# Fitting a nanobody to a Burkholderiaceae esterase

A tyrosine set among glycines on a helix is the landmark of this site on an esterase from Burkholderiaceae. The site extends along the helix and across to neighbouring strands, and the binder is a nanobody of 112 residues. Every structure and outcome described here is a model's prediction, untested in the laboratory.

Target sequence: MVVRARKYYFARLIIDLRWAKMVGDGMQAERLVERNTLSQNLFSKESEFFRYEKHGSDTLFVWFGGINEPFFSSSFPSYSGFDCLYFRDSEFDWYANGVAGLVPDAESLIAALRDGLMPAYSHVCFAGQSSGGHAALYYGLACLADLCIVFAPQIRNQFDGQCKMVPHVPLKNLYNLYRDALETPKVLVNVSRSERDHSNEFEWNDLKQLDEFRNLDCVTLNIHPYDNHAVSVKLREEKLLYDLLVGYVGGYKALHKSRTQAAIATV

Starting nanobody: EVQLVESGGGLVQAGGSLRLSCVASGIDVENNPLAWYRQPPGNERDWVATIVNDKTFYADSVKGRFTVSRDNAKNTLYLQMNSLEPEDTATYYCWDFMNGIWGQGTLVTVSS

This is the structural model for those sequences.
Amino acid sequence: MVVRARKYYFARLIIDLRWAKMVGDGMQAERLVERNTLSQNLFSKESEFFRYEKHGSDTLFVWFGGINEPFFSSSFPSYSGFDCLYFRDSEFDWYANGVAGLVPDAESLIAALRDGLMPAYSHVCFAGQSSGGHAALYYGLACLADLCIVFAPQIRNQFDGQCKMVPHVPLKNLYNLYRDALETPKVLVNVSRSERDHSNEFEWNDLKQLDEFRNLDCVTLNIHPYDNHAVSVKLREEKLLYDLLVGYVGGYKALHKSRTQAAIATV
Amino acid sequence: EVQLVESGGGLVQAGGSLRLSCVASGIDVENNPLAWYRQPPGNERDWVATIVNDKTFYADSVKGRFTVSRDNAKNTLYLQMNSLEPEDTATYYCWDFMNGIWGQGTLVTVSS
């Protein structure tokens, strides 16, 4: 089921109201009150498919690992000083069914992040490469993250050479979701200049994936001087990736008030 | 409103030096990732250098010859270009990674 951001304002309210509707059974009211604590404890479990490292930061950095990726980085949390949450795609389904050992589906993952973990932070950034970039954009919109930093993301279904990694589940059309949204994260898209030197049986066309998406007001496109689909890997090899991530988060903070302060100022 | 204004371009002989400026408003050069790009005549824009998190990164073609710096008090990004070659002839732009904003550019012509 595709979740639109305008319906996400109302779906967030409806999710909260569904929990409130269950208040008539006293046990459900107690679960609603305890949900934030249980969600934070849930992410602290040892797992092959998620890892959460705290550094006492007001910033949460969430990396959605792509197909066959190990956890993003053991050194980035101490380098950045962010609290970091890393996911791996256990089902190779671009997180359509949540995260193994954590939650059973997308709506449960949205609830655990948006309603459980994220409220403890002033700033929340979702990030990922390729299929992880798709997930970061989808969940970033669904959870209303402050910032999405994505590397060569897939945006739409049925692009030749890119969709064969999810044979049974069509990709969400992120352009439609972001276009129709009433509120979005700020989105920083990072791609290589070309991919011609890294051919395989499938043609990657990361710029073509972005045709309409790059024109959305929330999207800034950064083209890097590489010719590889795995642009975050090239940036790490050049020792630029960590500084770009820290710099992107820092630049966002400088331009915007914290989520808490902005929410208070609006109400 | 974010604005970037480049200046300092001009005609210079091969082997010479030139310093470009990019004055920013609406953002702080201290806190935002910024870059220099250039567009040679008849070609696409090419990345030149990035300054982010107090570190600088350079394209191979300019390493050792170009230096990025900033003056936070003047909210200005600089590109010091030394040992200029005719291949450096281009319109030079500063770029704001956060907001997707280019300046209008400043032309550098390196004569042989």

Residues are numbered sequentially along each chain, without an antibody numbering scheme. The landmark is the target's Y248, which meets the nanobody's CDR1 and CDR3 loops, while CDR2 lies near the target's L240 and D243. Each step makes one replacement in the parent, meaning the best design so far.

## 1. N to L at position 99

The parent's N99, in CDR3, only grazes the target's K186, T220 and L255. With leucine in its place, predicted affinity rises, and the variant becomes the parent. L99 rests against the target's L255, so the gain probably comes from giving that hydrophobic side chain a nonpolar partner.

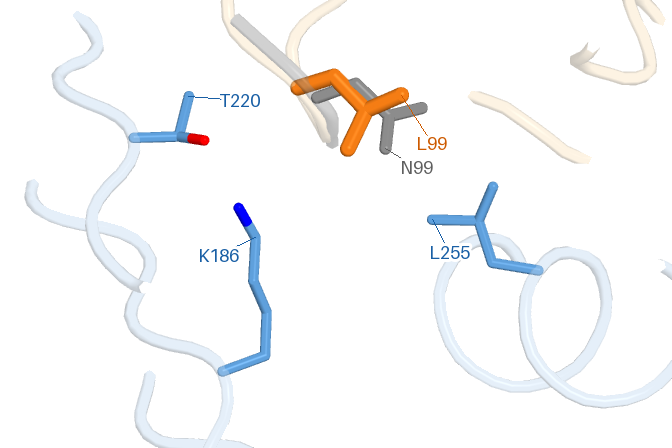
N to L at position 99, with the old side chain gray, the new one orange and the target's K186, T220 and L255 blue. The close-ups each come from a single predicted structure, whose polar contacts are dashed; the text goes by what most predictions agree on, which may be fewer bonds.

## 2. P to H at position 33

Histidine replaces a CDR1 proline that lies against the target's G247 and Y248. The variant scores far below the parent. No reliable pose emerges, but a plausible explanation is that the loop sits too close to the helix to admit an imidazole ring.

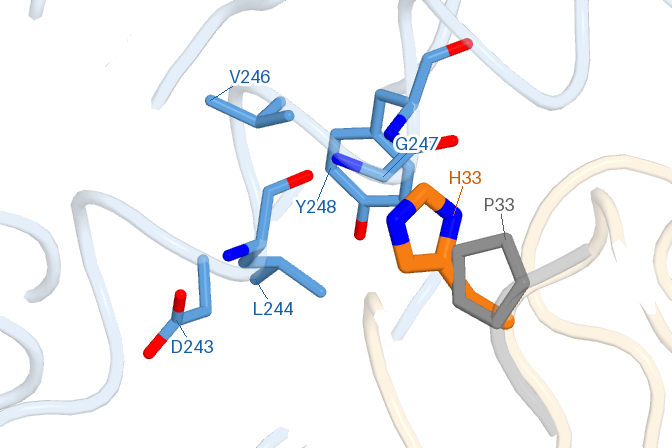
P to H at position 33, overlaid on the parent's pose beside the target's L244, G247 and Y248.

## 3. N to R at position 53

N53, in CDR2, touches the target's D243 and forms a hydrogen bond with it. Arginine here is expected to reduce affinity, so the parent stays.

R53 makes a salt bridge with the target's D243 and reaches its V246. However, the binder's D54 now lies near the like-charged D243, and hydrogen bonds from binder N31 to target G251 and from binder K55 to target Y79 disappear. These costs may outweigh the new ion pair.

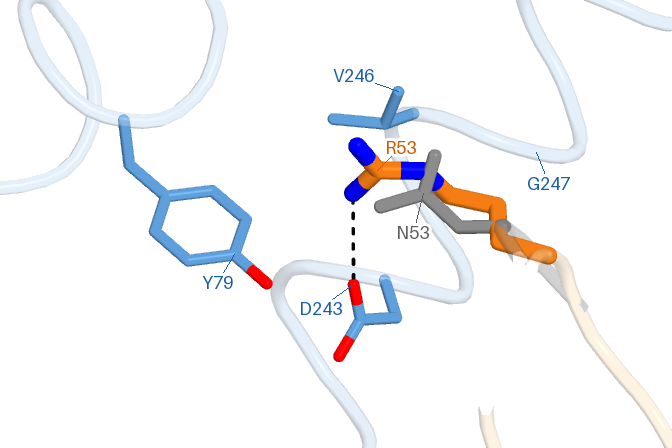
N to R at position 53, with the target's Y79, D243, V246 and G247.

## 4. P to Y at position 33

This step puts tyrosine where the binder's proline meets the target's G247 and Y248. By the model, the variant is much less likely to bind, and it cannot be placed with confidence. Aromatic rings can stack favorably, but there is probably no room for one here.

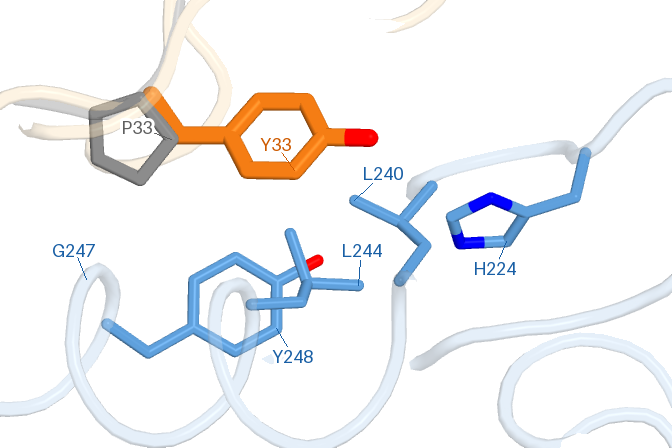
P to Y at position 33, overlaid on the parent's pose near the target's H224, L244, G247 and Y248.

## 5. N to K at position 31

In CDR1, N31 contacts the target's A254 and shares a backbone hydrogen bond with its G251. Lysine scores about level with the parent and is not carried forward. K31 keeps the alanine contact but loses the hydrogen bond, which suggests that neither this bond nor the asparagine side chain is decisive.

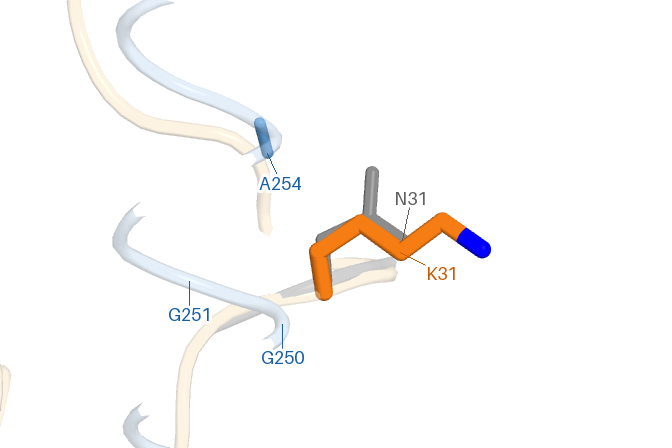
N to K at position 31, with the target's G250, G251 and A254.

## 6. P to L at position 33

Leucine offers a flexible, nonpolar alternative to the binder's proline against the target's G247 and Y248. Predicted affinity falls sharply, and the model finds no convincing arrangement for the complex. Hydrophobicity alone appears insufficient, with proline's compactness or its constraint on the backbone likely to matter as well.

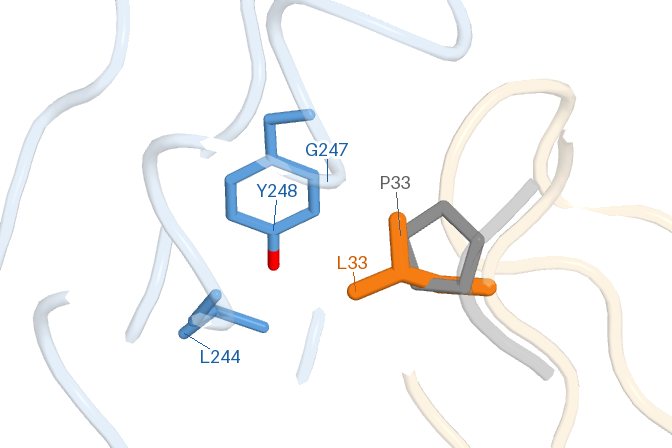
P to L at position 33, with the target's L244, G247 and Y248.

## 7. L to A at position 99

Alanine shortens the CDR3 side chain that leans on the target's L255. This replacement is inferior by the score. A99 merely brushes the target's T220, and a new hydrogen bond from binder N53 to the backbone of target D243 does not compensate. A methyl group seems too short to supply the packing gained in step 1.

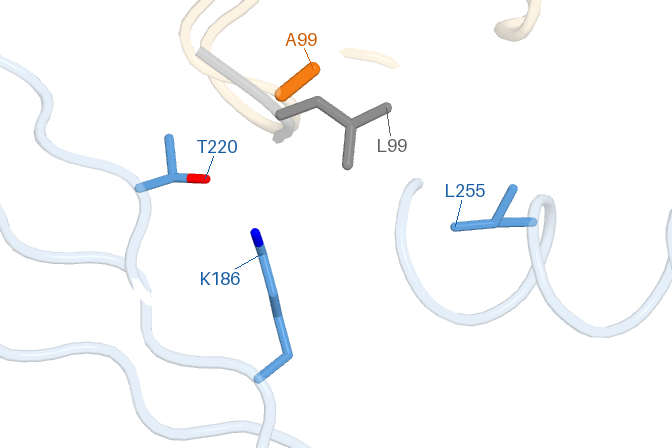
L to A at position 99, with the target's K186, T220 and L255.

## 8. W to H at position 95

The binder's W95, in CDR3, forms a hydrogen bond with N222 on a target strand. With histidine there, the design scores below the parent.

H95 preserves that bond, and the binder's P33 and F57 pick up contacts. Yet framework Y37 loses its hydrogen bond to the backbone of target I223, and binder N53 separates from target D243. Tryptophan's bulk may help hold the nanobody at an angle that suits both strand and helix.

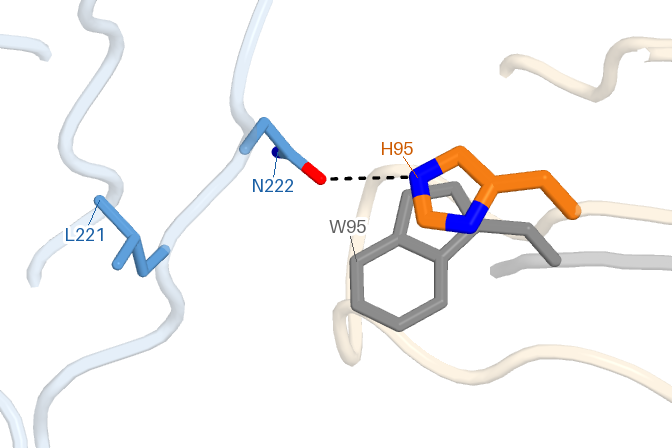
W to H at position 95, with the target's L221 and N222.

## 9. M to S at position 98

M98, in CDR3, nestles among the target's L188, Y248, G251 and Y252, with backbone hydrogen bonds to the target's K186 and T220. Serine is expected to reduce affinity greatly. The model gives no dependable pose, but a small polar side chain would presumably leave this hydrophobic hollow unfilled.

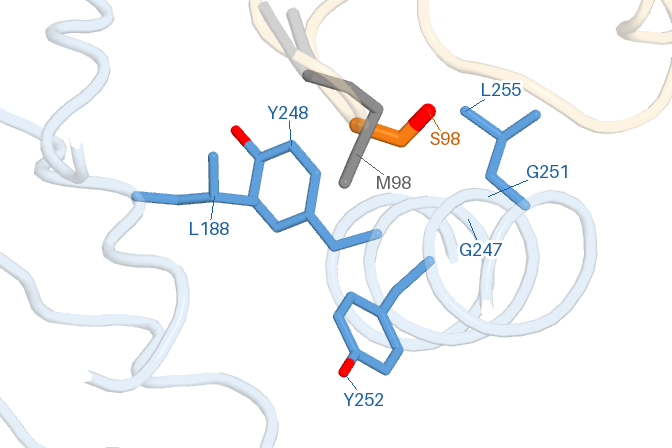
M to S at position 98, with the target's L188, Y248, G251 and Y252.

## 10. F to E at position 97

In the parent, F97 of CDR3 lies against the target's N222, L244 and Y248 and makes a backbone hydrogen bond to that asparagine. The glutamate variant is far inferior by the score, and its placement is uncertain. The replacement likely sacrifices aromatic packing while forcing a charge into largely nonpolar surroundings.

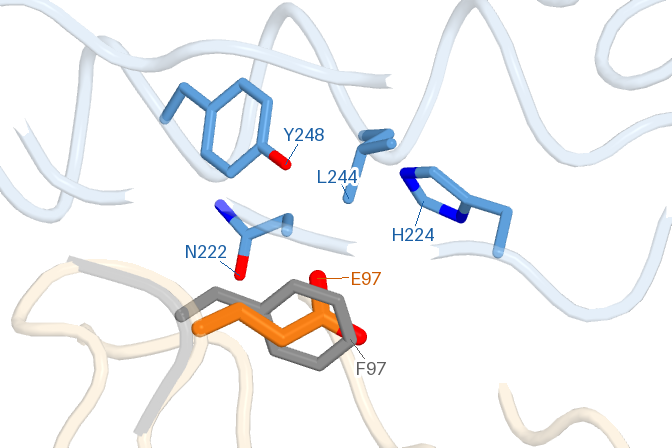
F to E at position 97, overlaid on the parent's pose with the target's N222, H224, L244 and Y248.

## 11. F to R at position 97

Arginine brings a long, positive side chain to the spot where the binder's F97 meets the target's N222, L244 and Y248. Predicted affinity falls steeply, with no trustworthy pose to inspect. Since both charges fare badly, the site probably prefers an uncharged, hydrophobic group.

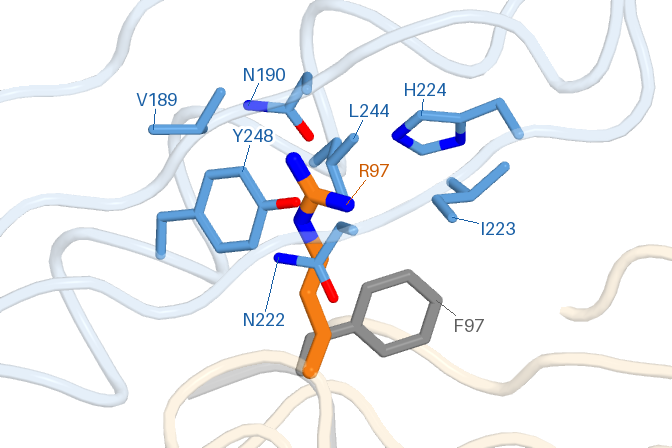
F to R at position 97, overlaid on the parent's pose near the target's N190, N222, L244 and Y248.

## 12. P to V at position 33

Valine is close in size to the binder's proline, which contacts the target's G247 and Y248. The variant scores below the parent, though by less than the earlier replacements here.

V33 keeps both contacts and adds the target's L244, while binder N53 loses its hold on target D243. The milder penalty fits a tight space in which even a modest change of shape disturbs neighbouring contacts.

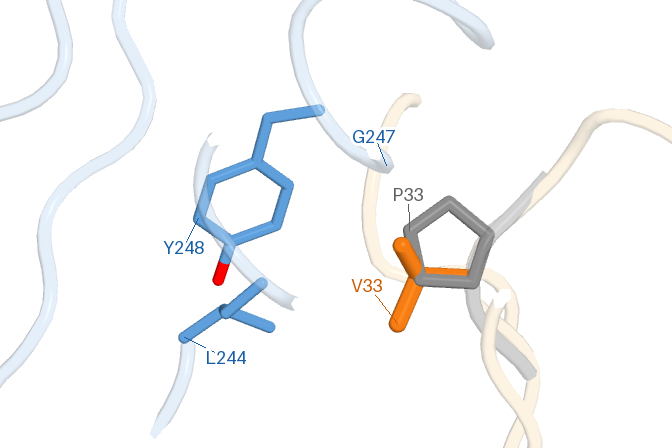
P to V at position 33, with the target's L244, G247 and Y248.

## 13. M to I at position 98

Isoleucine replaces the CDR3 methionine that touches the target's L188, Y248, G251 and Y252. The change is expected to enhance affinity, and it joins L99 in the parent.

I98 retains the backbone hydrogen bonds to the target's K186 and T220, but its packing narrows to Y248 and G251. Binder N53 gains a hydrogen bond to the backbone of target D243, while binder N31 loses its bond to target G251. These contacts do not clearly explain the gain. Perhaps the branched side chain, being less flexible than methionine, costs less to immobilize.

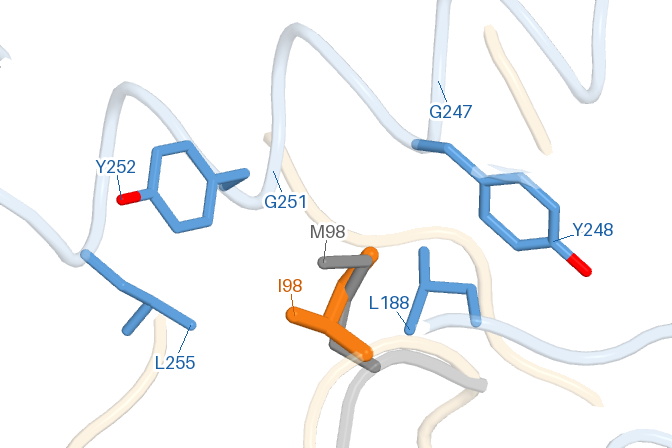
M to I at position 98, with the target's L188, Y248, G251 and Y252.

## 14. F to H at position 57

The parent's F57, in CDR2, covers the target's K239 and L240. Histidine makes the design less likely to bind, by the model. H57 keeps only the leucine contact. Although the binder's P33 and V52 gain packing, its K55 loses the hydrogen bond to target Y79 and its F97 leaves target L244. The smaller, more polar ring probably supports this end of the interface less well.

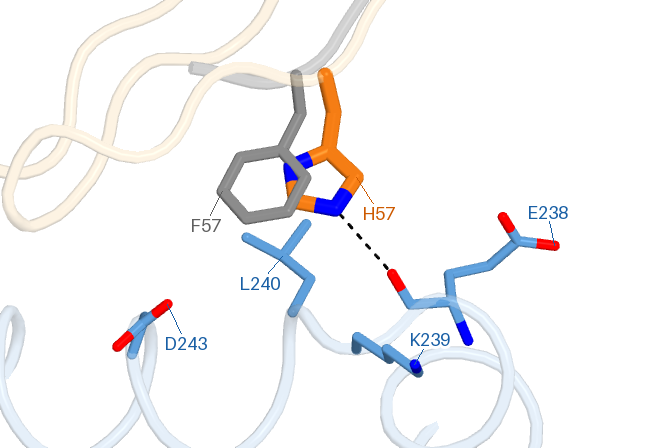
F to H at position 57, with the target's E238, K239, L240 and D243.

## 15. N to H at position 32

N32, in CDR1, makes only glancing contact with the target's G251 and L255. The histidine variant is superior by the score and becomes the parent, keeping I98 and L99. H32 settles against the target's L255, and the backbone hydrogen bond between binder N31 and target G251 returns. The ring likely fills spare space and steadies the loop along the helix.

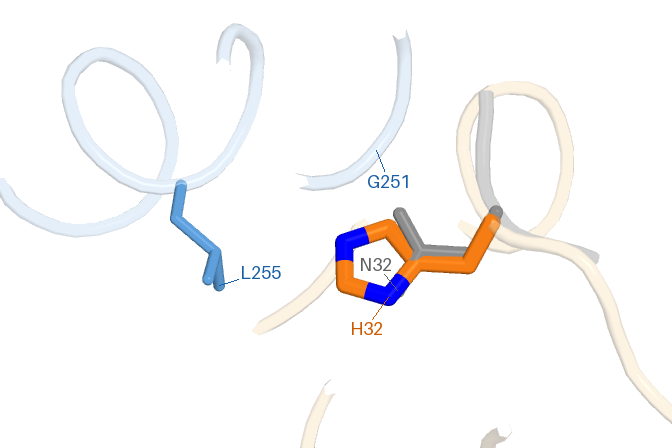
N to H at position 32, with the target's G251 and L255.

## 16. L to F at position 99

Phenylalanine enlarges the CDR3 side chain that touches the target's L255. The result scores far below the parent. F99 still meets that leucine, and binder H32 gains contact with target G251, so the contacts leave the large drop unexplained. A rigid ring may fit poorly where H32 already shares the same target residue.

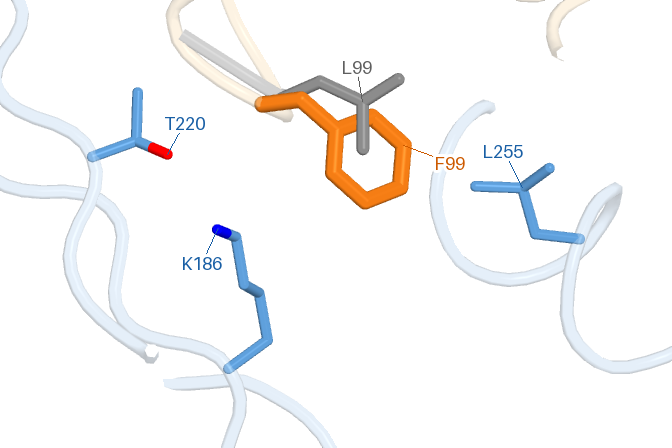
L to F at position 99, with the target's K186, T220 and L255.

## 17. L to H at position 99

Here a polar ring replaces the binder's leucine beside the target's L255. Predicted affinity falls, though less than with phenylalanine. H99 maintains the contact, and binder H32 again touches target G251. The contacts offer no clear cause, but the variants at this position together suggest a preference for leucine's size and aliphatic shape.

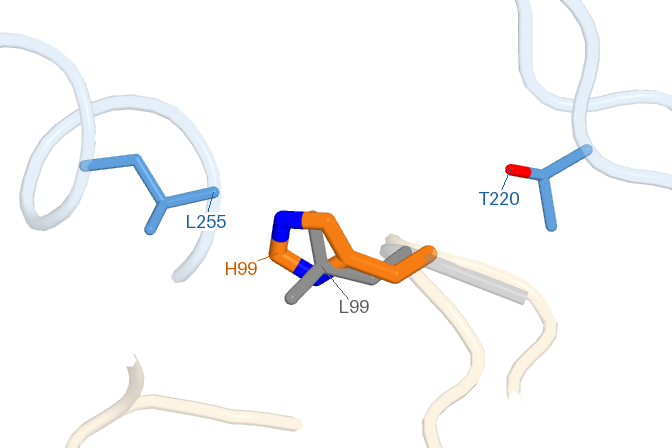
L to H at position 99, with the target's T220 and L255.

## The resulting design

The best design combines N to H at position 32, M to I at position 98 and N to L at position 99. It scores far above the starting nanobody, and its interface is predicted with confidence.

Final sequence: EVQLVESGGGLVQAGGSLRLSCVASGIDVENHPLAWYRQPPGNERDWVATIVNDKTFYADSVKGRFTVSRDNAKNTLYLQMNSLEPEDTATYYCWDFILGIWGQGTLVTVSS

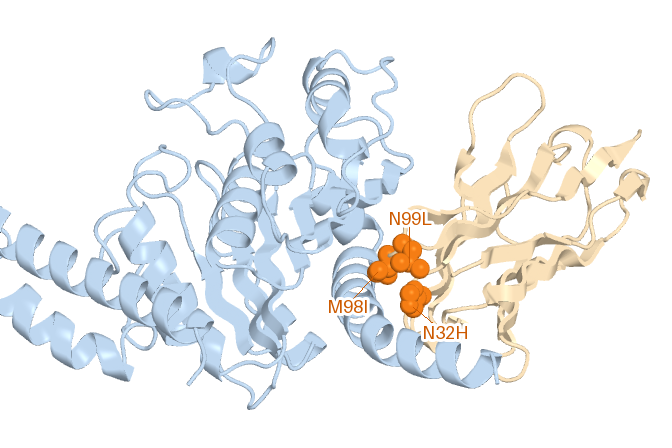
The final complex, with the target pale blue, the binder pale orange and the changed side chains H32, I98 and L99 as orange spheres.

## What this target wants from a binder

The predictions favor a close, nonpolar fit around the target's Y248, supplied by the binder's compact P33, aromatic F97 and hydrophobic I98. Farther along the helix, the target's L255 is best served, among the residues tried, by histidine at binder position 32 and leucine at 99.

Around this core, the model prefers the binder's large W95 beside target N222, its F57 over target K239 and L240, and its neutral N53 at target D243. Binder position 31 tolerates lysine. The final model also has salt bridges from binder K55 to target D243 and from binder D46 to target R193, although no step tests their value.

The predictions argue against larger side chains at binder position 33, charge at 97, a small polar residue at 98, and either rings or truncation at 99. They also disfavor arginine at 53 and histidine at 57 or 95, each of which keeps or adds a local contact while hydrogen bonds are lost elsewhere in the interface.